# Exploring a nanobody's interface with a ribosome hibernation promoting factor

The target is ribosome hibernation promoting factor from a candidate division Zixibacteria bacterium, possibly just one domain of it: MKVNITARHFDLTDELRARVEDEVEKLKRYFDHIISANAVLAVEGYRHMAEISVKVSRSTLTGTGESDQMQVSIEQAMDKLTGQLKKYKGKLKDRQQKQVSREKTTIPDLTKDDDITLDY

The starting binder is a 119-residue nanobody: QVQLVESGGGLVQAGGSLRLSCAASGSISDISMMGWYRQAPGKQRELVAAITGSGWPMYADSVKGRFTISRDNAKNTVYLQMNSLKPGDTAVYYCNLVQPDGYSNTEYWGQGTQVTVSS

In silico complex, binder last:
Amino acid sequence: MKVNITARHFDLTDELRARVEDEVEKLKRYFDHIISANAVLAVEGYRHMAEISVKVSRSTLTGTGESDQMQVSIEQAMDKLTGQLKKYKGKLKDRQQKQVSREKTTIPDLTKDDDITLDY
Amino acid sequence: QVQLVESGGGLVQAGGSLRLSCAASGSISDISMMGWYRQAPGKQRELVAAITGSGWPMYADSVKGRFTISRDNAKNTVYLQMNSLKPGDTAVYYCNLVQPDGYSNTEYWGQGTQVTVSS
């Protein structure tokens, strides 16, 4: 999927852009309803910093990584983001089960993956 | 269009403190990054501190431990708390905002505010 990438203090190559987009695409293995994705890639001295965020229905989930190589920083960010996606999916499942029994105003369940109020 | 309004600059003695503010207004959507850059006479503009939309800060080595960037998302405002100021911190400080524009980015700059640190 396409990712909006903000590159600071270095030149973003087509190769690095494609790598980030490929890594974010892999997240769909864990969660189908990713609305958008953003990455901030920055260099300061020898520090390479990556922040990768995905917007899901009611939340923005973020992973970060920092190292002396941008590729390593992206991998760290993606590992953290994957963990947050798995946690989010678990919380969404719990809220769906509780919310259905408590709903006073009928809000149609539009899909199998509909939005439910989350504590986040 | 986004407008950036800076405040808090001025003259201060070495060892003193200042707090810069930058309020963003106008057509604001998701913000990728906000931050502060500075430029002394005859020098290139350099990063001082920046903060991502999620609140992850970064700092130039020259200001780590002395400066703190923070953000108020409700007000679209970024602050720079500058402590233990040195004459070498004398510069024009510029607010910067980057926001997504499709698969590209649009960057905005403030007018700059002078910070002068006397010895």
């Amino acid at each position: 999927m396409k990712v909006n990438i903000t590159a600071r203090h270095f030149d973003l190559t087509d190769e690095l852009r494609a790598r980030v987009e490929d890594e974010v695409e892999k997240l769909k293995r864990y969660f189908d309803h990713i609305i958008s994705a953003n990455a901030v890639l920055a260099v300061e001295g020898y520090r390479h910093m990556a922040e990768i965020s995905v917007k899901v229905s009611r939340s923005t989930l973020t992973g970060t990584g920092e190292s002396d190589q941008m590729q390593v920083s992206i991998e760290q960010a993606m590992d953290k983001l994957t963990g947050q996606l798995k946690k989010y999916k678990g919380k969404l499942k719990d809220r769906q089960q509780k919310q259905v029994s408590r709903e006073k105003t009928t809000i149609p369940d539009l899909t199998k993956d509909d939005d439910i109020t989350l504590d986040y | 269009q986004v407008q950036l309004v800076e405040s808090g600059g001025g003259l201060v003695q070495a060892g003193g403190s200042l707090r810069l503010s930058c309020a963003a207004s106008g057509s604001i959507s998701d913000i990728s990054m906000m931050g502060w850059y500075r430029q002394a006479p005859g020098k290139q503009r350099e990063l001082v501190a920046a903060i991502t939309g999620s609140g992850w800060p970064m700092y130039a080595d020259s200001v780590k431990g002395r400066f703190t960037i923070s953000r108020d998302n409700a007000k679209n405002t970024v602050y720079l708390q500058m402590n233990s100021l040195k004459p070498g911190d004398t510069a024009v400080y510029y607010c910067n905002l980057v926001q997504p524009d499709g698969y590209s980015n649009t960057e905005y700059w403030g007018q700059g505010t002078q910070v002068t640190v006397s010895s």

The site lies mainly on the target's β-strands, taking in the N-terminal stretch from K2 to the loop residue H9 and a patch around V40, M49 and E51. Nanobody residues are numbered sequentially, without an antibody scheme. All structures and binding changes here are computed, not measured. Each variant is built on the best design so far, the baseline, and compared with it.

## 1. M33F

M33F replaces a CDR1 methionine that rests against target R8 and V40. The variant shows improved predicted binding and becomes the baseline. The phenylalanine touches R8, though no longer V40. A flat, rigid ring may suit the arginine better than a flexible methionine does.

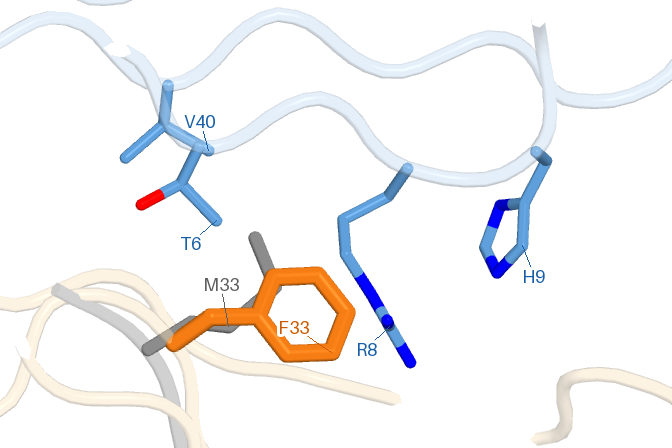
M33F beside target T6, R8, H9 and V40, with the old side chain gray, the new one orange and target residues blue. Only one of the repeated predictions is pictured each time, with dashes for its possible hydrogen bonds; the text counts only contacts that most of the models share.

## 2. I31Q and W56M

I31Q changes a CDR1 residue with no steady target contact, while W56M replaces a CDR2 tryptophan lying across target M49, A50, E51, T64 and E66. Modeling suggests that the binder loses affinity, so neither is kept. The glutamine reaches target N38, but the methionine covers only M49 and T64, and binder S32 loses its hydrogen bond to target T6. Either substitution could be responsible.

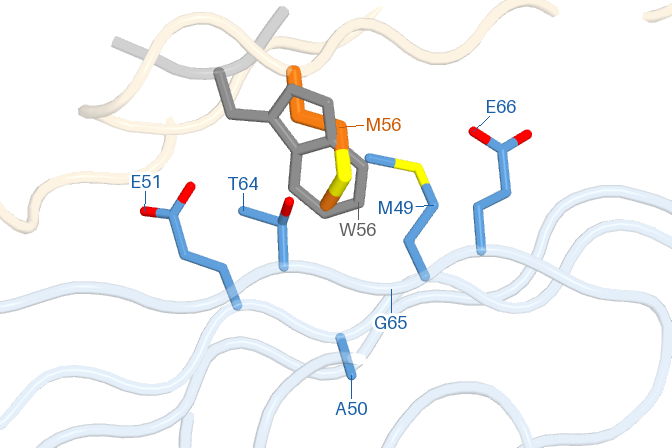
W56M with target M49, A50, E51, T64, G65 and E66.

## 3. G53P and E107D

G53P replaces a CDR2 glycine that grazes target E51, and E107D shortens a CDR3 glutamate salt-bridged to target R8. The modelled variant is seemingly a much weaker binder, and the baseline stands. The proline meets target V40 and the salt bridge survives, but binder S32, W56 and P100 lose contacts with target T6, E51 and N4, respectively. Gains elsewhere apparently fail to compensate.

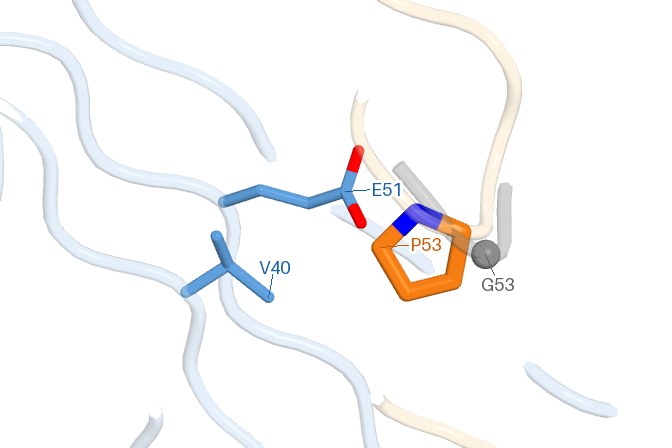
G53P with target V40 and E51.

## 4. E107D

Here E107D alone shortens the side chain paired with target R8. The model says this weakens the interface, and it is not kept. Aspartate still forms the salt bridge, so the contacts do not explain the decline. The larger predicted loss in variant 3 suggests that G53P also carries a cost on this baseline.

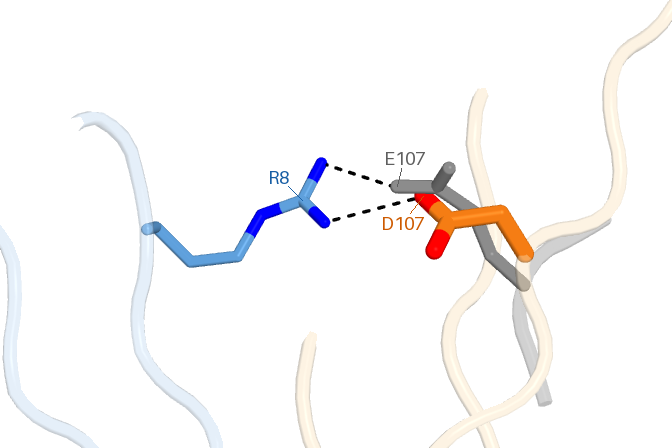
E107D with target R8.

## 5. V98A and G102L

Both substitutions fall in CDR3, where V98 leans on target T6 and G102 brushes target N4. Following them, the binder is predicted to bind far more weakly, and the baseline stays. The model cannot place this variant reliably, so its contacts are unknown. Trimming the valine may remove useful packing, or leucine may crowd the loop.

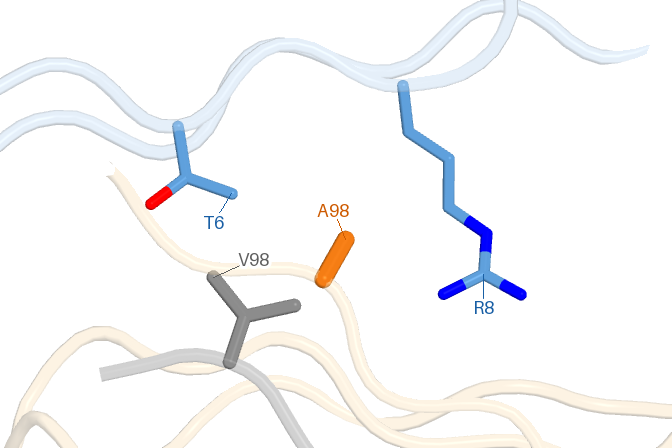
V98A with target T6 and R8.

## 6. N105Q and E107D

N105Q lengthens a CDR3 residue that hydrogen-bonds to target T6 and the I5 backbone, while E107D again shortens the partner of target R8. The variant shows improved predicted binding, and both substitutions enter the baseline.

The glutamine rests on target T6 and bonds to the A7 backbone, and the salt bridge persists. Binder G102 gains a backbone-to-backbone hydrogen bond with target I5, and binder Y103 shifts from target K2 to I5. Since E107D alone is unfavorable, the glutamine probably drives the gain, perhaps by letting CDR3 settle differently along the strand.

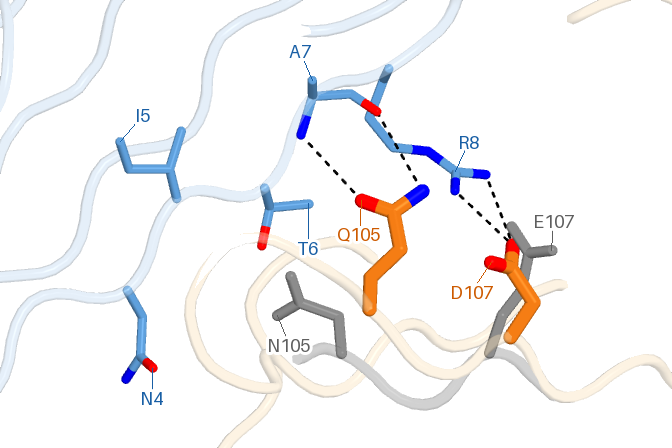
N105Q and E107D with target N4, I5, T6, A7 and R8.

## 7. G53P and Y59T

In CDR2, G53 now has no steady target contact, and Y59 hydrogen-bonds through its backbone to target R47. Modeling suggests that, upon G53P and Y59T, the binder gains affinity, so both are carried forward.

The threonine only skims target E44 and R47. The proline and binder F33 meet target V40, and binder I31 reaches target N4 and N38, while binder S32 leaves target T6. Similar shifts appear in variant 3 with the opposite outcome, so the difference may lie in Y59T or the earlier N105Q.

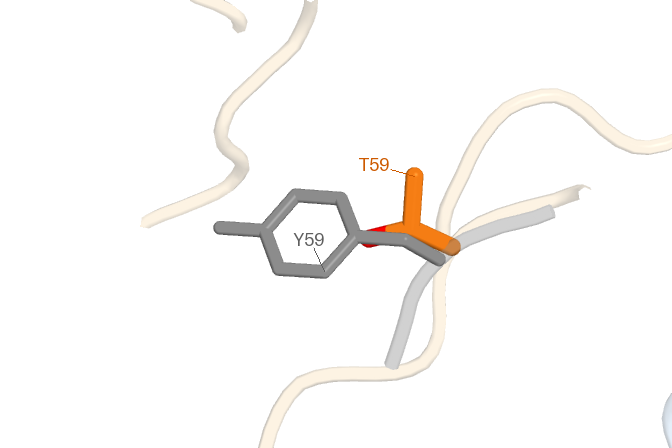
Y59T, with no target residue close enough to be drawn.

## 8. Y103W and S104P

Y103W replaces a CDR3 tyrosine that nestles against target I5 and the helix residues R17 and E21, hydrogen-bonding to E21. S104P replaces its neighbor, which just touches target I5. The modelled variant is seemingly a much weaker binder and is set aside.

Tryptophan retains only R17. Binder G102 loses its backbone bonds to target N4 and I5, and binder D101 its salt bridge to target K2. The larger ring or the proline's constrained backbone could be pulling CDR3 off the strand.

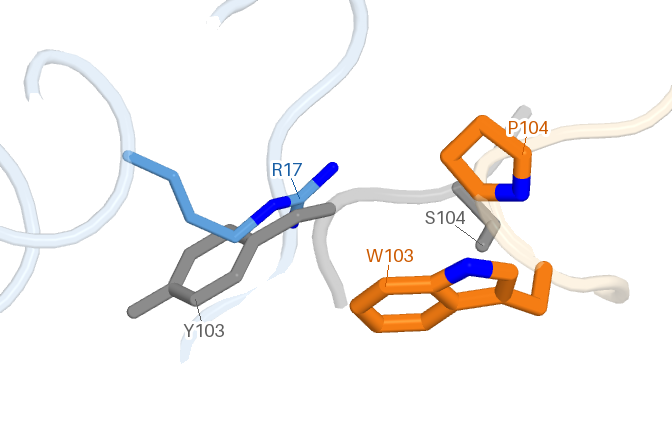
Y103W and S104P with target R17, the old binder laid onto the new pose.

## 9. I31L

I31L swaps the CDR1 isoleucine touching target N4 and N38 for its isomer. The model says the interface is about as strong as before, and the baseline keeps isoleucine. Leucine touches the same two asparagines, suggesting that this spot tolerates either branching pattern.

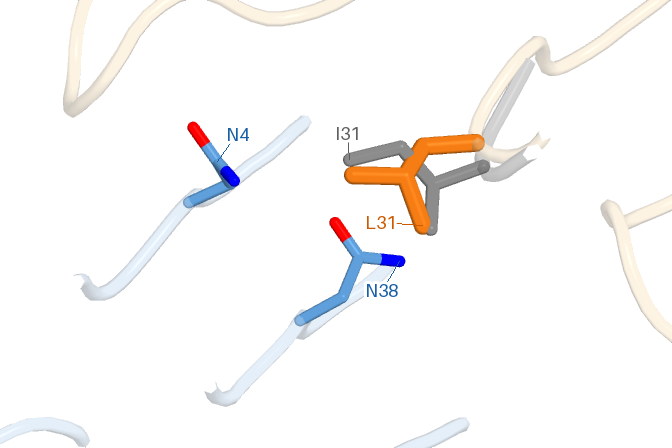
I31L with target N4 and N38.

## 10. Y103Q and D107W

Y103Q removes the CDR3 ring against target I5, R17 and E21, and D107W replaces the acid paired with target R8. With both, the binder is predicted to bind far more weakly, and neither is kept. No trustworthy binding arrangement emerges. Losing aromatic packing and a charge pair together is a plausible cause, though their shares cannot be separated.

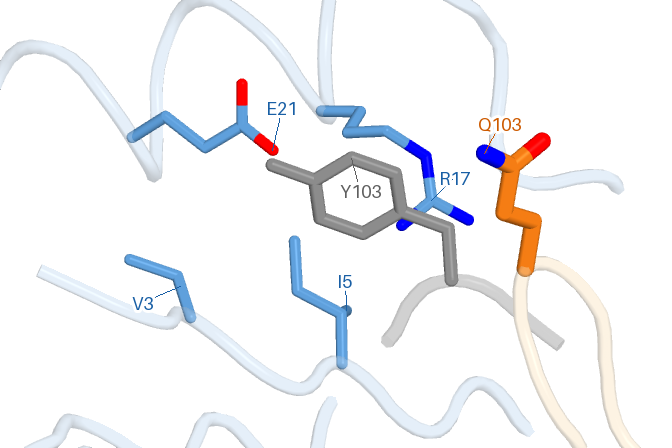
Y103Q with target V3, I5, R17 and E21.

## 11. P57N

P57N replaces a CDR2 proline that only grazes target M49. The variant shows sharply reduced predicted binding, so proline stays. The asparagine makes no steady contact, and binder P53 comes away from target V40. Such small contact changes hardly explain the drop; asparagine may alter the loop's shape.

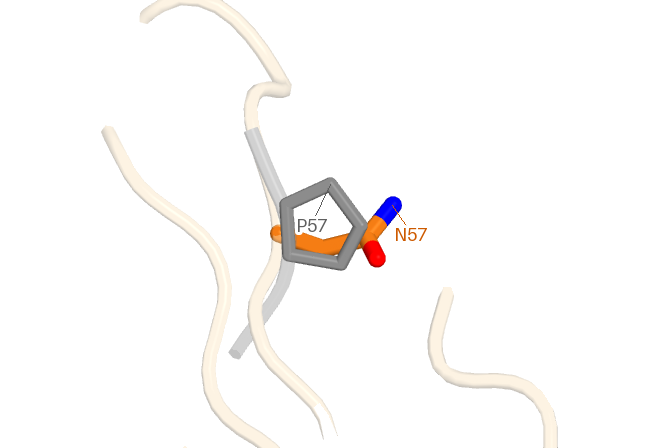
P57N, with no target residue near enough to be drawn.

## 12. G102N and D107F

G102N adds a side chain where the CDR3 backbone bonds to target N4 and I5, and D107F replaces the acid facing target R8. Modeling suggests a large loss of affinity, and the baseline holds.

The asparagine barely reaches N4, and both backbone bonds disappear, as does the salt bridge from binder D101 to target K2. Phenylalanine lies against R8 but cannot balance its charge. Either disruption could account for the result.

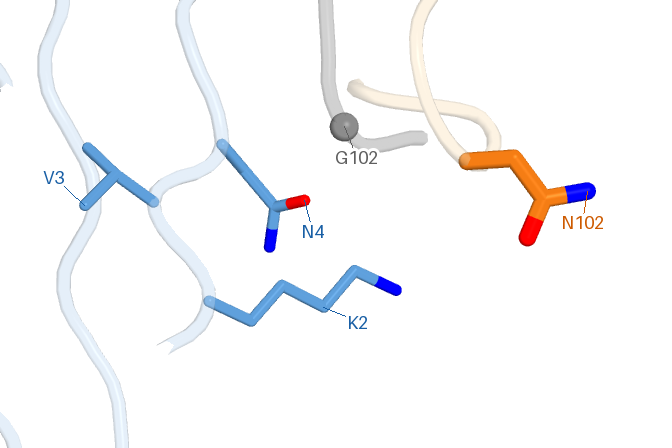
G102N with target K2, V3 and N4.

## 13. W56M

W56M, now alone, replaces the CDR2 tryptophan covering target M49, E51, T64 and E66. The modelled variant is seemingly no different as a binder, and tryptophan remains. Methionine keeps M49 and T64, while binder T52 and M58 pick up target M49 and V43, perhaps compensating. This casts suspicion on I31Q in variant 2, although the baseline has since changed.

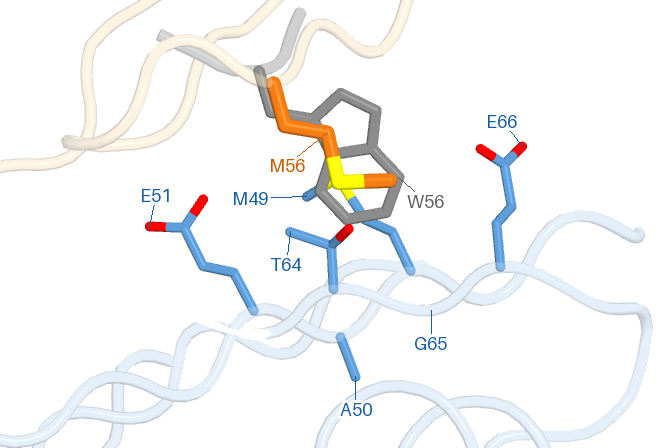
W56M with target M49, A50, E51, T64, G65 and E66.

## 14. T52K and G102Q

T52K replaces a CDR2 threonine hydrogen-bonded to target E51, and G102Q replaces the CDR3 glycine bonded to target N4 and I5. The model says the pair greatly weakens the interface, and neither is adopted. The variant's position on the target is too uncertain to read contacts. Lysine could complement E51 in charge yet be too long, and glutamine may not fit against the strand.

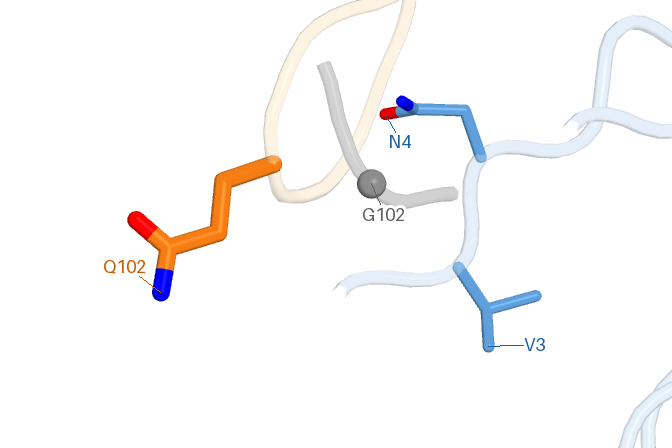
G102Q with target V3 and N4, the variant laid onto the earlier design's pose.

## 15. P57M and M58Y

In CDR2, P57 brushes target M49, and M58 lies on target A42, E44 and M49. Following P57M and M58Y, the binder is predicted to bind about as strongly as before, leaving the baseline in place.

The tyrosine keeps A42 and M49, while the new methionine has no steady contact. Binder P53 leaves target V40 just as it does with P57N, so that loss alone is unlikely to explain variant 11. Proline is apparently replaceable at 57, at least alongside this tyrosine.

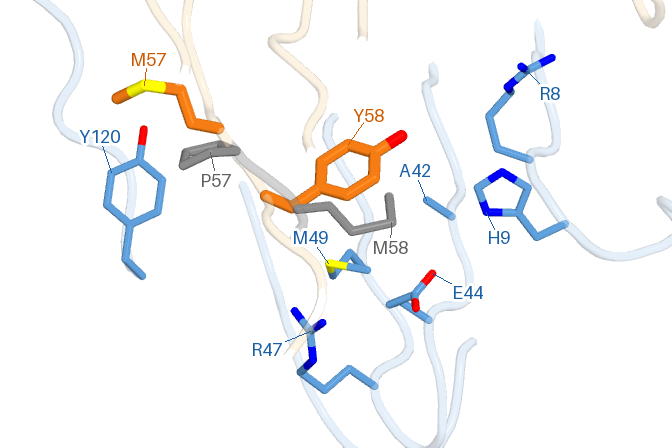
M58Y and P57M with target R8, H9, A42, E44, R47, M49 and Y120.

## 16. P53S and D107E

P53S replaces the CDR2 proline on target V40, and D107E restores the longer acid opposite target R8. The variant shows reduced predicted binding and is not kept.

The salt bridge remains, but serine makes no steady contact. Binder F33 leaves target V40 and binder I31 leaves target N4 and N38, while binder S32 returns to target T6. This reverses shifts seen in variant 7, hinting that the proline helps position CDR1, though D107E may contribute to the result.

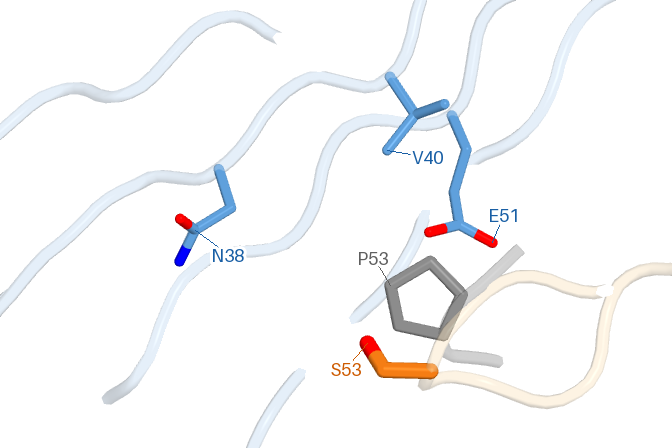
P53S with target N38, V40 and E51.

## What this target wants

The best design is variant 7, which carries M33F, G53P, Y59T, N105Q and E107D. It has a confidently modelled interface and is predicted to bind far better than the starting nanobody.

Its sequence is: QVQLVESGGGLVQAGGSLRLSCAASGSISDISFMGWYRQAPGKQRELVAAITPSGWPMTADSVKGRFTISRDNAKNTVYLQMNSLKPGDTAVYYCNLVQPDGYSQTDYWGQGTQVTVSS

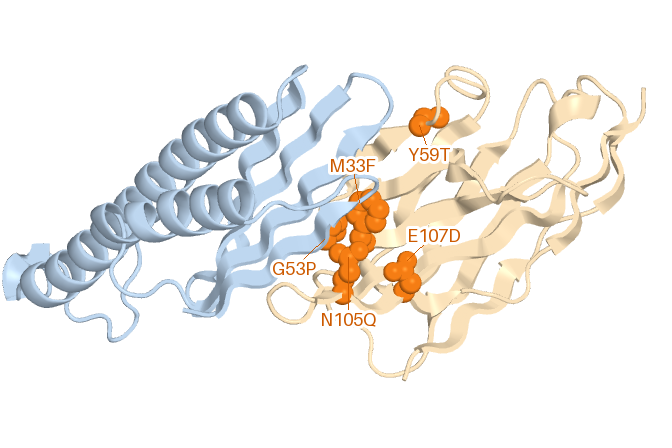
The whole final complex, with the target pale blue, the binder pale orange and side chains that differ from the start as orange spheres.

The predictions favor a CDR3 lying close along the target's first strand. Binder G102 bonds to target N4 and I5, Q105 reaches the target A7 backbone, and D101 pairs with target K2. Binder Y103 bridges strand and helix, its ring against target I5 and R17 and its hydroxyl suited to E21. Around target R8, the predictions favor an aromatic ring at binder position 33 and an acid at 107, whose best length seems to depend on context. Framework Y37, never varied, adds hydrogen bonds to target R8 and H9.

In CDR2, the small polar T52 and S54 bond to target E51, and P53 covers target V40, though it is favored only in the later background. There is more latitude in the packing residues: isoleucine or leucine at binder position 31, tryptophan or methionine at 56 and, alongside P57M, tyrosine at 58.

The predictions argue against asparagine at binder position 57. They also disfavor adding a side chain at 102, replacing Y103 or removing the charge at 107, although each of those changes is tested only together with another substitution.